Scientist: A loop histidine stands out at this site on the HPr domain-containing protein from Spirochaetota, the target for an 88-residue minibinder.

The target sequence, possibly one domain of the protein, is: MVRKKAVIKNKAGIHVRPTGVIINSVKNINASIVVRAKGMESDLKDHVSLLAMGLLQGDTVEIIVSGDNEEEVGEKIKELFEKKYDFPPRSEVQP

The starting binder is: SLEEKIEALLEELNKMIRAFLKEFPKQGREDFQKKQWKFARKYHKKYKKSSSSPAAQLKTLEEFLKSTRKFKDGMYKYYKKQIKKQQQ

The two are predicted to dock like this:
Amino acid sequence: MVRKKAVIKNKAGIHVRPTGVIINSVKNINASIVVRAKGMESDLKDHVSLLAMGLLQGDTVEIIVSGDNEEEVGEKIKELFEKKYDFPPRSEVQP
Amino acid sequence: SLEEKIEALLEELNKMIRAFLKEFPKQGREDFQKKQWKFARKYHKKYKKSSSSPAAQLKTLEEFLKSTRKFKDGMYKYYKKQIKKQQQ
Repeated sequence: MVRKKAVIKNKAGIHVRPTGVIINSVKNINASIVVRAKGMESDLKDHVSLLAMGLLQGDTVEIIVSGDNEEEVGEKIKELFEKKYDFPPRSEVQP
Repeated sequence: SLEEKIEALLEELNKMIRAFLKEFPKQGREDFQKKQWKFARKYHKKYKKSSSSPAAQLKTLEEFLKSTRKFKDGMYKYYKKQIKKQQQ
């Protein structure tokens, strides 16, 4: 079992798009995953539980992994939660 | 498509949560987060049971959104009323 901490770096926090990326990135991992913050938790298997945590820039998330490659999995999940998804905004780039 | 409808409802849910956290009086935000999380936990069980069916996911998400909207509106009205009474 490994425990890691992540600090949310994305300016808009963990909204719908980062949530989808995180869930898809871990869906095939054969390990037990739980993330916790503010007395709330998610197993990263559904959008609603993660979105409902209301994670904003600067929030700390505890990542708990048990199973195959738990250290590597824990580090991957930490990177996913600390990733900057909204840089730069699409409206400012003008497609 | 069902996928486009699901994504739109998830975006509406996200916007409601973030707007509430930004707009709501500081004292009420912690109450909202705790109660919203308890509410989301009940929904989580239904969503997991429907995870293999996009149509069932859409229906469950619509029910959750409707309930969340009603809950948010009730809390907003309550705290606005309490603030006005304290100004007297």

Colleague: Every structure and binding change here is computed rather than measured, reflecting how a model judges each interface. A script picks substitutions and applies them to the best design so far, the parent sequence.

Scientist: Is N14K, in the binder's first helix, a gain or a loss for binding?

Colleague: A predicted loss. Neither the starting binder nor the lysine variant has a reliable placement on the target, so contacts cannot explain it. The binder keeps Asn14.

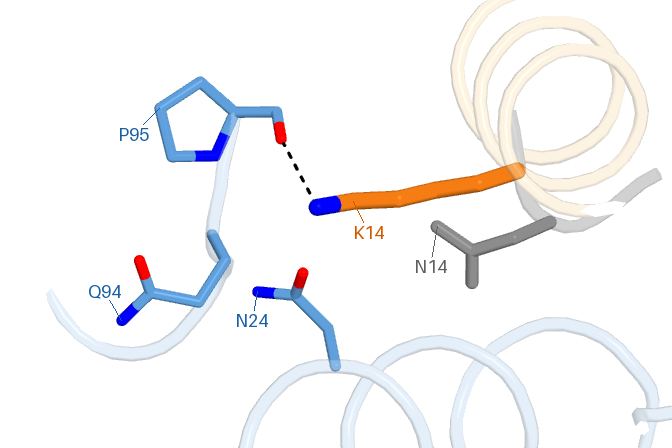
N14K near target Asn24, Gln94 and Pro95, with the old binder laid onto the new pose, the old side chain gray, the new one orange and target residues blue. Only one of the repeated predictions is pictured each time, with dashes for its possible hydrogen bonds; the text goes by what most predictions agree on, which may be fewer bonds.

Scientist: Up, down or flat: binding after H44I, in the second helix?

Colleague: Far up, in the prediction. The binder now takes a definite position, with its Ile44 against target Val48 and Ser49. A branched hydrocarbon probably suits that valine better than polar histidine does. H44I enters the parent sequence.

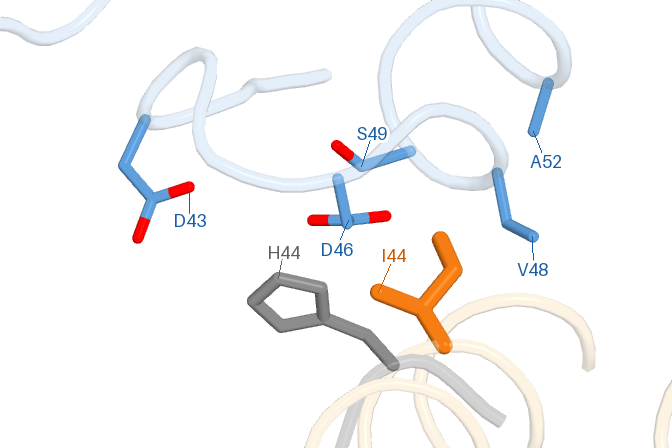
H44I with target Asp43, Asp46, Val48, Ser49 and Ala52.

Scientist: Would R18F with W37F be worth keeping?

Colleague: No, predicted binding declines. Binder Arg18 hydrogen-bonds to the backbone of target Ala12, whereas phenylalanine there lies against target Ile14, His15, Gly54 and Leu56. Binder Phe37 meets target Met40, Glu41, Ala52 and Met53, as the tryptophan does. The lost hydrogen bond may matter, as may binder Leu10 leaving target Leu51, but neither substitution is isolated.

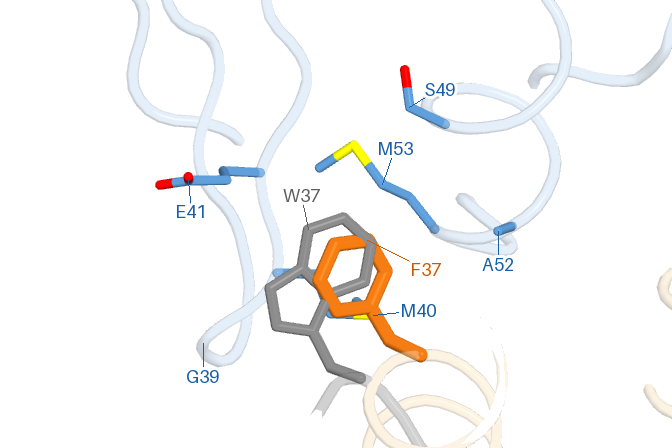
W37F with target Met40, Glu41, Ala52 and Met53.

Scientist: True or false: a design with N14E, R18K, W37R and A55S binds about as well as the parent sequence.

Colleague: False; it is predicted to bind far worse, and its placement becomes uncertain. In the parent sequence, Asn14 rests on target His15, Val16 and Leu51, while binder Ala55 has no lasting contact. New charges facing that leucine and the target's two methionines are plausible culprits.

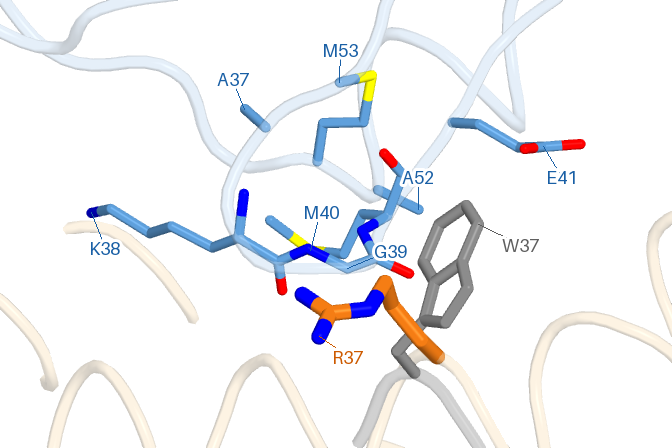
W37R laid onto the earlier pose, near target Met40, Glu41, Ala52 and Met53.

Scientist: Is E30Q, in the second helix, a gain or a loss?

Colleague: Seemingly neither; the prediction is a wash. Neither side chain touches the target consistently, which may be why removing the charge matters little. The parent sequence keeps Glu30.

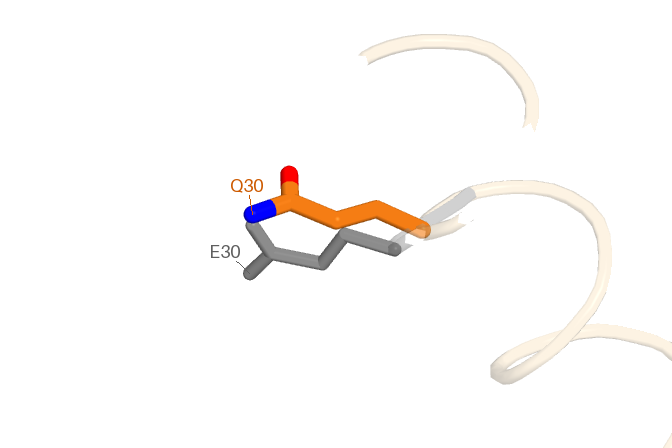
E30Q, with no target residue close enough to draw.

Scientist: Does L61R, in the third helix, send binding up, down or nowhere?

Colleague: Far down, as modelled. Binder Leu61 only grazes target Val48, yet with arginine no dependable pose remains. The leucine may support the packing between the binder's helices, where a charge would be disruptive.

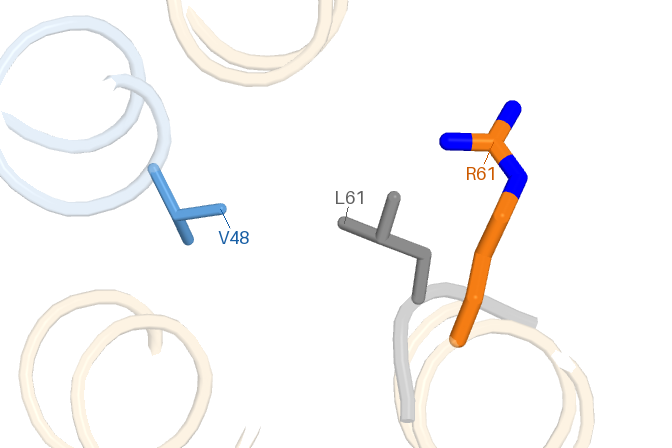
L61R laid onto the earlier pose, near target Val48.

Scientist: Are E11M, I17V, R18G and F64K worth adopting together?

Colleague: No, expected binding falls sharply, and the pose is unresolved. In the parent sequence, Glu11 meets target Val16, Ile17 skims target Leu51, Ala52 and Gly54, and Phe64 covers target Val48. Glycine removes binder Arg18's hydrogen-bonding group and may loosen the helix, while lysine brings charge to a nonpolar contact. Any of these could contribute.

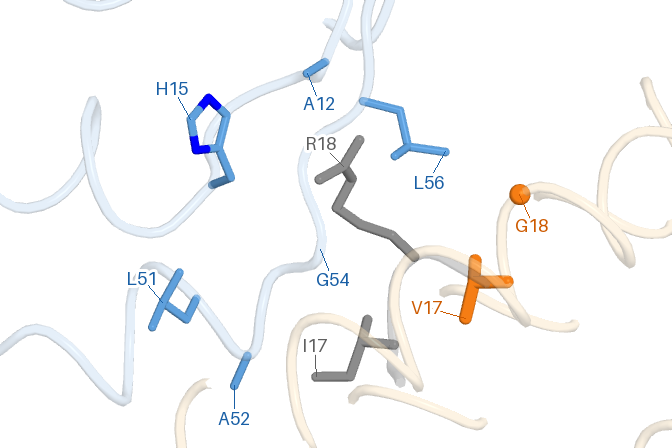
I17V and R18G laid onto the earlier pose, near target Ala12, His15, Leu51 and Leu56.

Scientist: My claim is that N14L leaves binding about the same. True or false?

Colleague: False; computed binding is far worse. Leucine retains the asparagine's contacts with target His15 and Leu51 but loses Val16. Binder Leu21 also leaves target Leu56, and binder Trp37 leaves target Ala52 and Met53. With lysine also unfavorable, this position may need something small and polar.

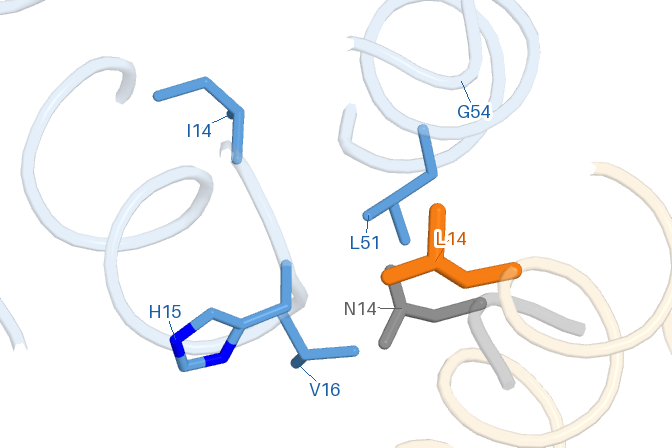
N14L with target His15, Val16 and Leu51.

Scientist: Do E11Y, I17V, L21V and Y47F add up to a gain or a loss?

Colleague: A loss, by prediction. Binder positions 11, 21 and 47 still meet target Val16, Leu56 and Val48, respectively. But binder Val17 falls short of target Leu51, and binder Trp37 again loses target Ala52 and Met53. That thinner packing may outweigh a new salt bridge from binder Arg29 to target Asp59.

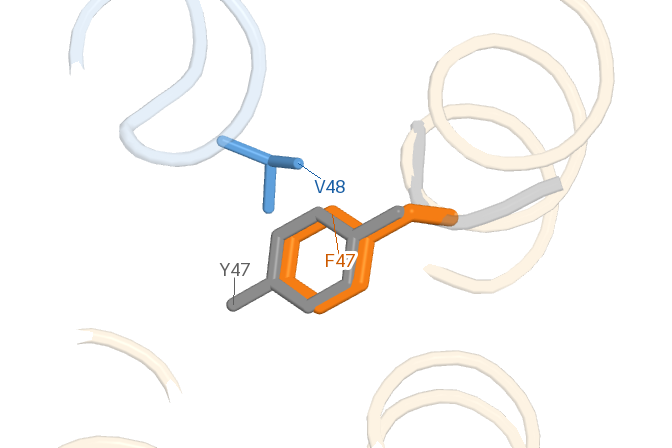
Y47F beside target Val48.

Scientist: Up, down or flat after W37E and K48E?

Colleague: Predicted binding is steeply down, with no trustworthy placement. In the parent sequence, Lys48 forms salt bridges with target Asp43 and Asp46, which should repel glutamate. The other glutamate replaces a ring lying on target Met40 and Met53, so both look mismatched.

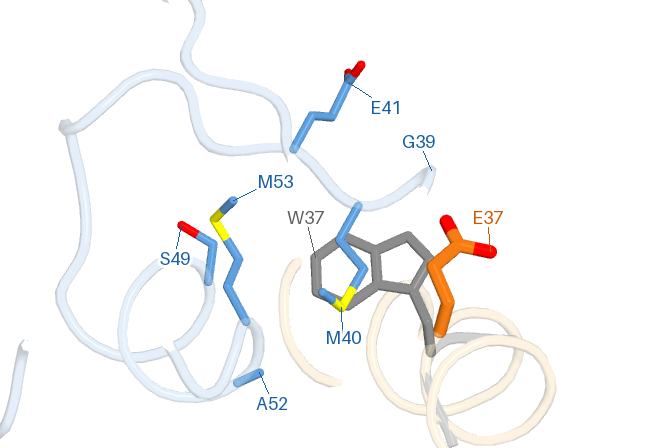
W37E laid onto the earlier pose, near target Met40, Glu41 and Met53.

Scientist: Would N14S, M16L, R18F and W37F be worth keeping?

Colleague: Yes, modelled binding improves greatly, and all four join the parent sequence. Binder Ser14 hydrogen-bonds to the backbone of target Val16. Binder Phe18 spreads over two target loops, Gly13 to His15 and Gly54 to Leu56, while binder Phe37 keeps the tryptophan's partners.

The two phenylalanines alone are unfavorable, so N14S, M16L or both make the difference. Binder position 16 has no steady contact either way, which suggests that the small serine lets the first helix settle against the loops.

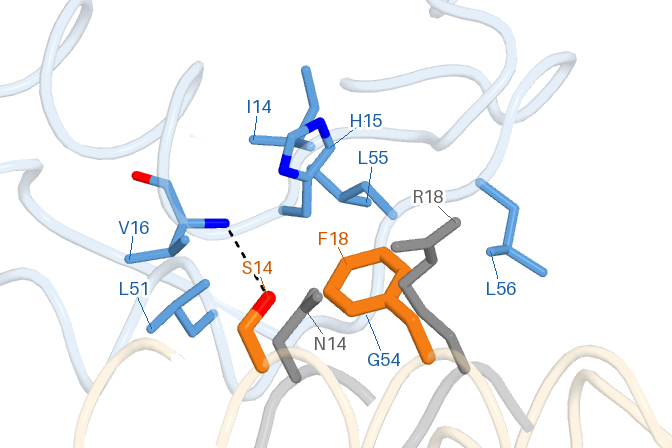
R18F and N14S with target Ile14, His15, Val16, Leu51 and Leu56.

Scientist: True or false: Q33F, F37L, A40I and I44L together roughly match the parent sequence.

Colleague: False; they are expected to bind far worse. Binder Phe33 cannot make glutamine's hydrogen bonds to target Lys38 and the Gly54 backbone. Binder Leu37 retains only target Met40, which binder Ile40 also reaches, and binder Leu44 keeps the isoleucine's partners. Added nonpolar bulk apparently cannot replace the lost bonds and ring contacts.

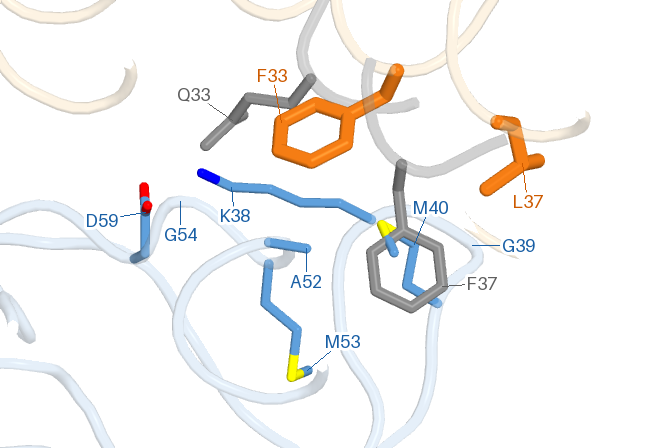
Q33F and F37L with target Lys38, Met40, Met53 and Gly54.

Scientist: Is E30Q with Q36F a gain or a loss?

Colleague: A predicted gain, and both are carried forward. Binder Gln30 adds a hydrogen bond to target Lys38, which the glutamate only leans on. Binder Phe36 sits against target Ala52, where glutamine hardly reaches. Binder Ile44 also gains that alanine, although binder Gln33 loses its bond to the lysine. E30Q alone is neutral in an earlier parent sequence, but lacks the lysine contact there, so the credit stays shared.

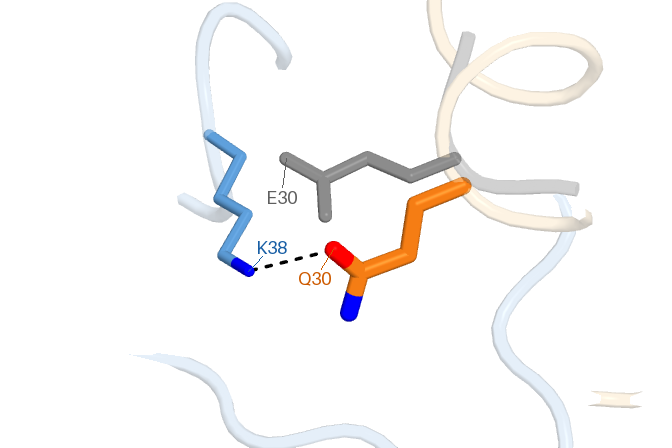
E30Q beside target Lys38.

Scientist: Which way does binding go with F18V and R41H?

Colleague: Far down, the model predicts. Binder Val18 touches only target Leu56, giving up the ring's span across both loops. Binder His41 loses arginine's salt bridge to target Glu41 and its hydrogen bond to the target's Gly39 backbone. Both replacements seem too short.

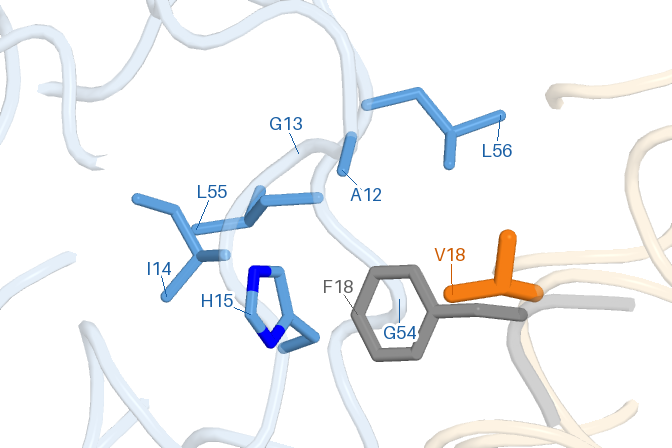
F18V with target Gly13, Ile14, His15, Gly54 and Leu56.

Scientist: Is F37L worth adopting by itself?

Colleague: No, computed binding declines. Leucine keeps target Met40 and Ala52 and adds Lys38, but loses Glu41 and Met53. Binder Gln33 and Arg41 also lose hydrogen bonds to target Asp59 and Gly39, though the glutamine regains one to target Lys38. A broad aromatic ring probably fills this patch better.

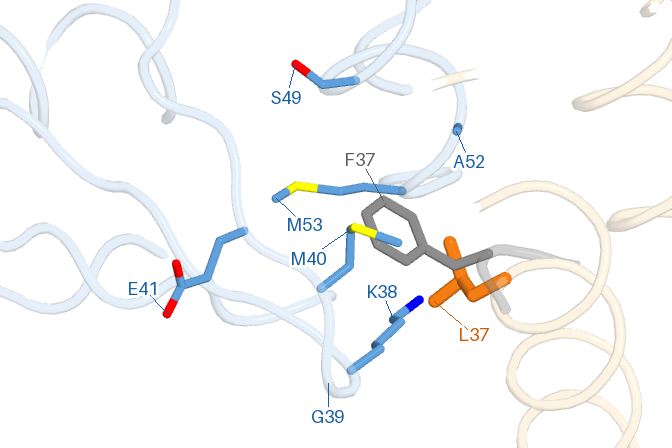
F37L with target Lys38, Met40, Glu41, Ala52 and Met53.

Scientist: Suppose I say L10Y, I17V, K22E and A40Q leave binding about equal. True or false?

Colleague: False; the prediction is far worse. Binder Tyr10 adds target Val16 and Val48 to leucine's contact with His47, but binder Glu22 loses lysine's contact with target Ala12 and only brushes Leu56. Binder positions 17 and 40 stay marginal, and binder Gln33 loses its bonds to target Gly54 and Asp59. Extra contact at one end may come at the other's expense.

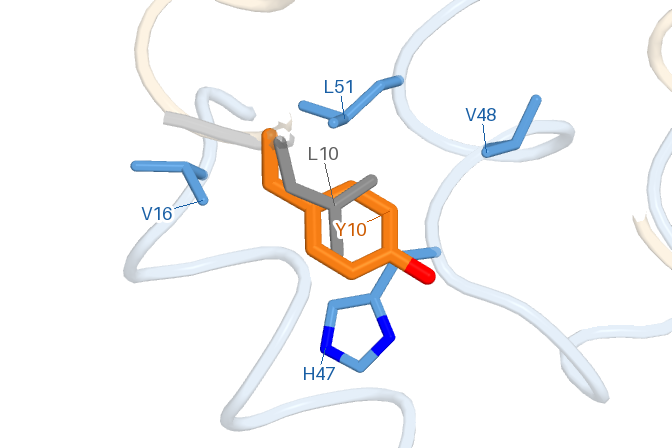
L10Y with target Val16, His47, Val48 and Leu51.

Scientist: Gain or loss for L10A?

Colleague: A large predicted loss. Alanine gives up leucine's contact with target His47 and merely skirts Val16 and Leu51. Binder Arg41 also loses its bond to target Gly39. Leucine's bulk probably helps seat this end of the first helix.

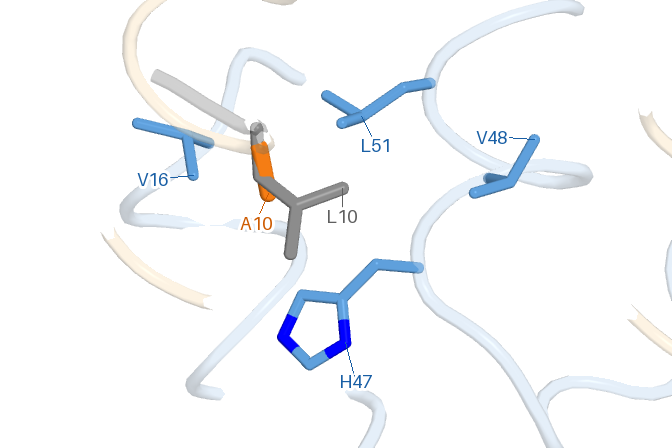
L10A with target Val16, His47, Val48 and Leu51.

Scientist: Up, down or flat with R29Q and K48E?

Colleague: Down, as computed. Binder Gln29 has little of arginine's contact with target Leu56, and binder Glu48 puts a negative charge beside target Asp43 and Asp46 in place of salt bridges. Repulsion is a likely cause, though K48E is never tested alone.

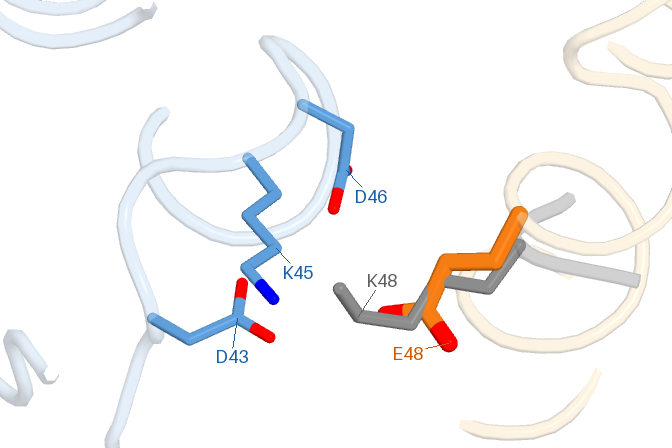
K48E with target Asp43, Lys45 and Asp46.

Scientist: Would E11N be worth keeping?

Colleague: Not especially; predicted binding barely changes. Both side chains rest on target Val16, so the charge seems dispensable. The parent sequence keeps Glu11.

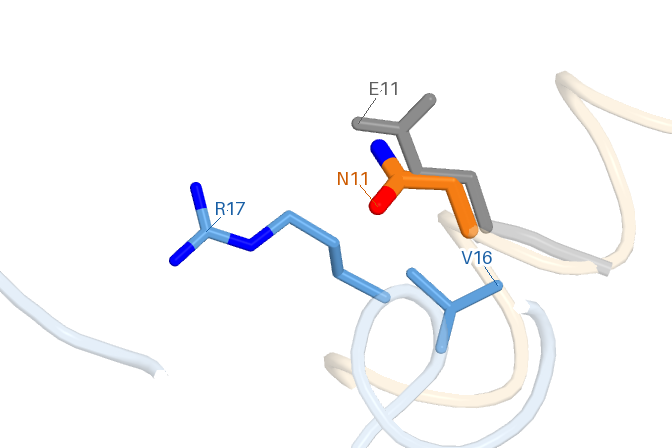
E11N with target Val16 and Arg17.

Scientist: Which design comes out best overall?

Colleague: The one carrying N14S, M16L, R18F, E30Q, Q36F, W37F and H44I. It has a confidently modelled interface and is predicted to bind far better than the start.

Its sequence is: SLEEKIEALLEELSKLIFAFLKEFPKQGRQDFQKKFFKFARKYIKKYKKSSSSPAAQLKTLEEFLKSTRKFKDGMYKYYKKQIKKQQQ

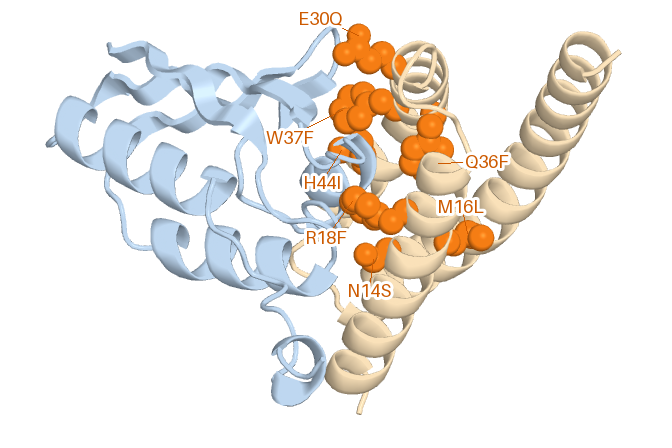
The whole final complex, with the target pale blue, the binder pale orange and side chains that differ from the start as orange spheres.

Scientist: What does this target want from a binder?

Colleague: The predictions favor a nonpolar center with matched polar edges. Binder Ile44, against target Val48, Ser49 and Ala52, has the clearest support as a single substitution. Single substitutions also favor an aromatic ring at binder position 37, over target Met40 and Met53, and leucines at binder positions 10 and 61.

Designs with several substitutions suggest a small hydrogen-bonding serine at binder position 14, beside target Val16, and phenylalanines at binder positions 18 and 36, the first across the target's His15 and Gly54 loops and the second on its Ala52. At the edges, they favor binder Lys48 facing target Asp43 and Asp46, binder Arg41 facing target Glu41, binder Gln30 bonding to target Lys38, and binder Gln33 bonding to target Gly54 and Asp59.

On the binder, the predictions argue against charge at positions 37, 61 and 64, an acid at 48, leucine or lysine at 14, much smaller side chains at 10 and 18, and trading the hydrogen bonds of Gln33 for nonpolar bulk.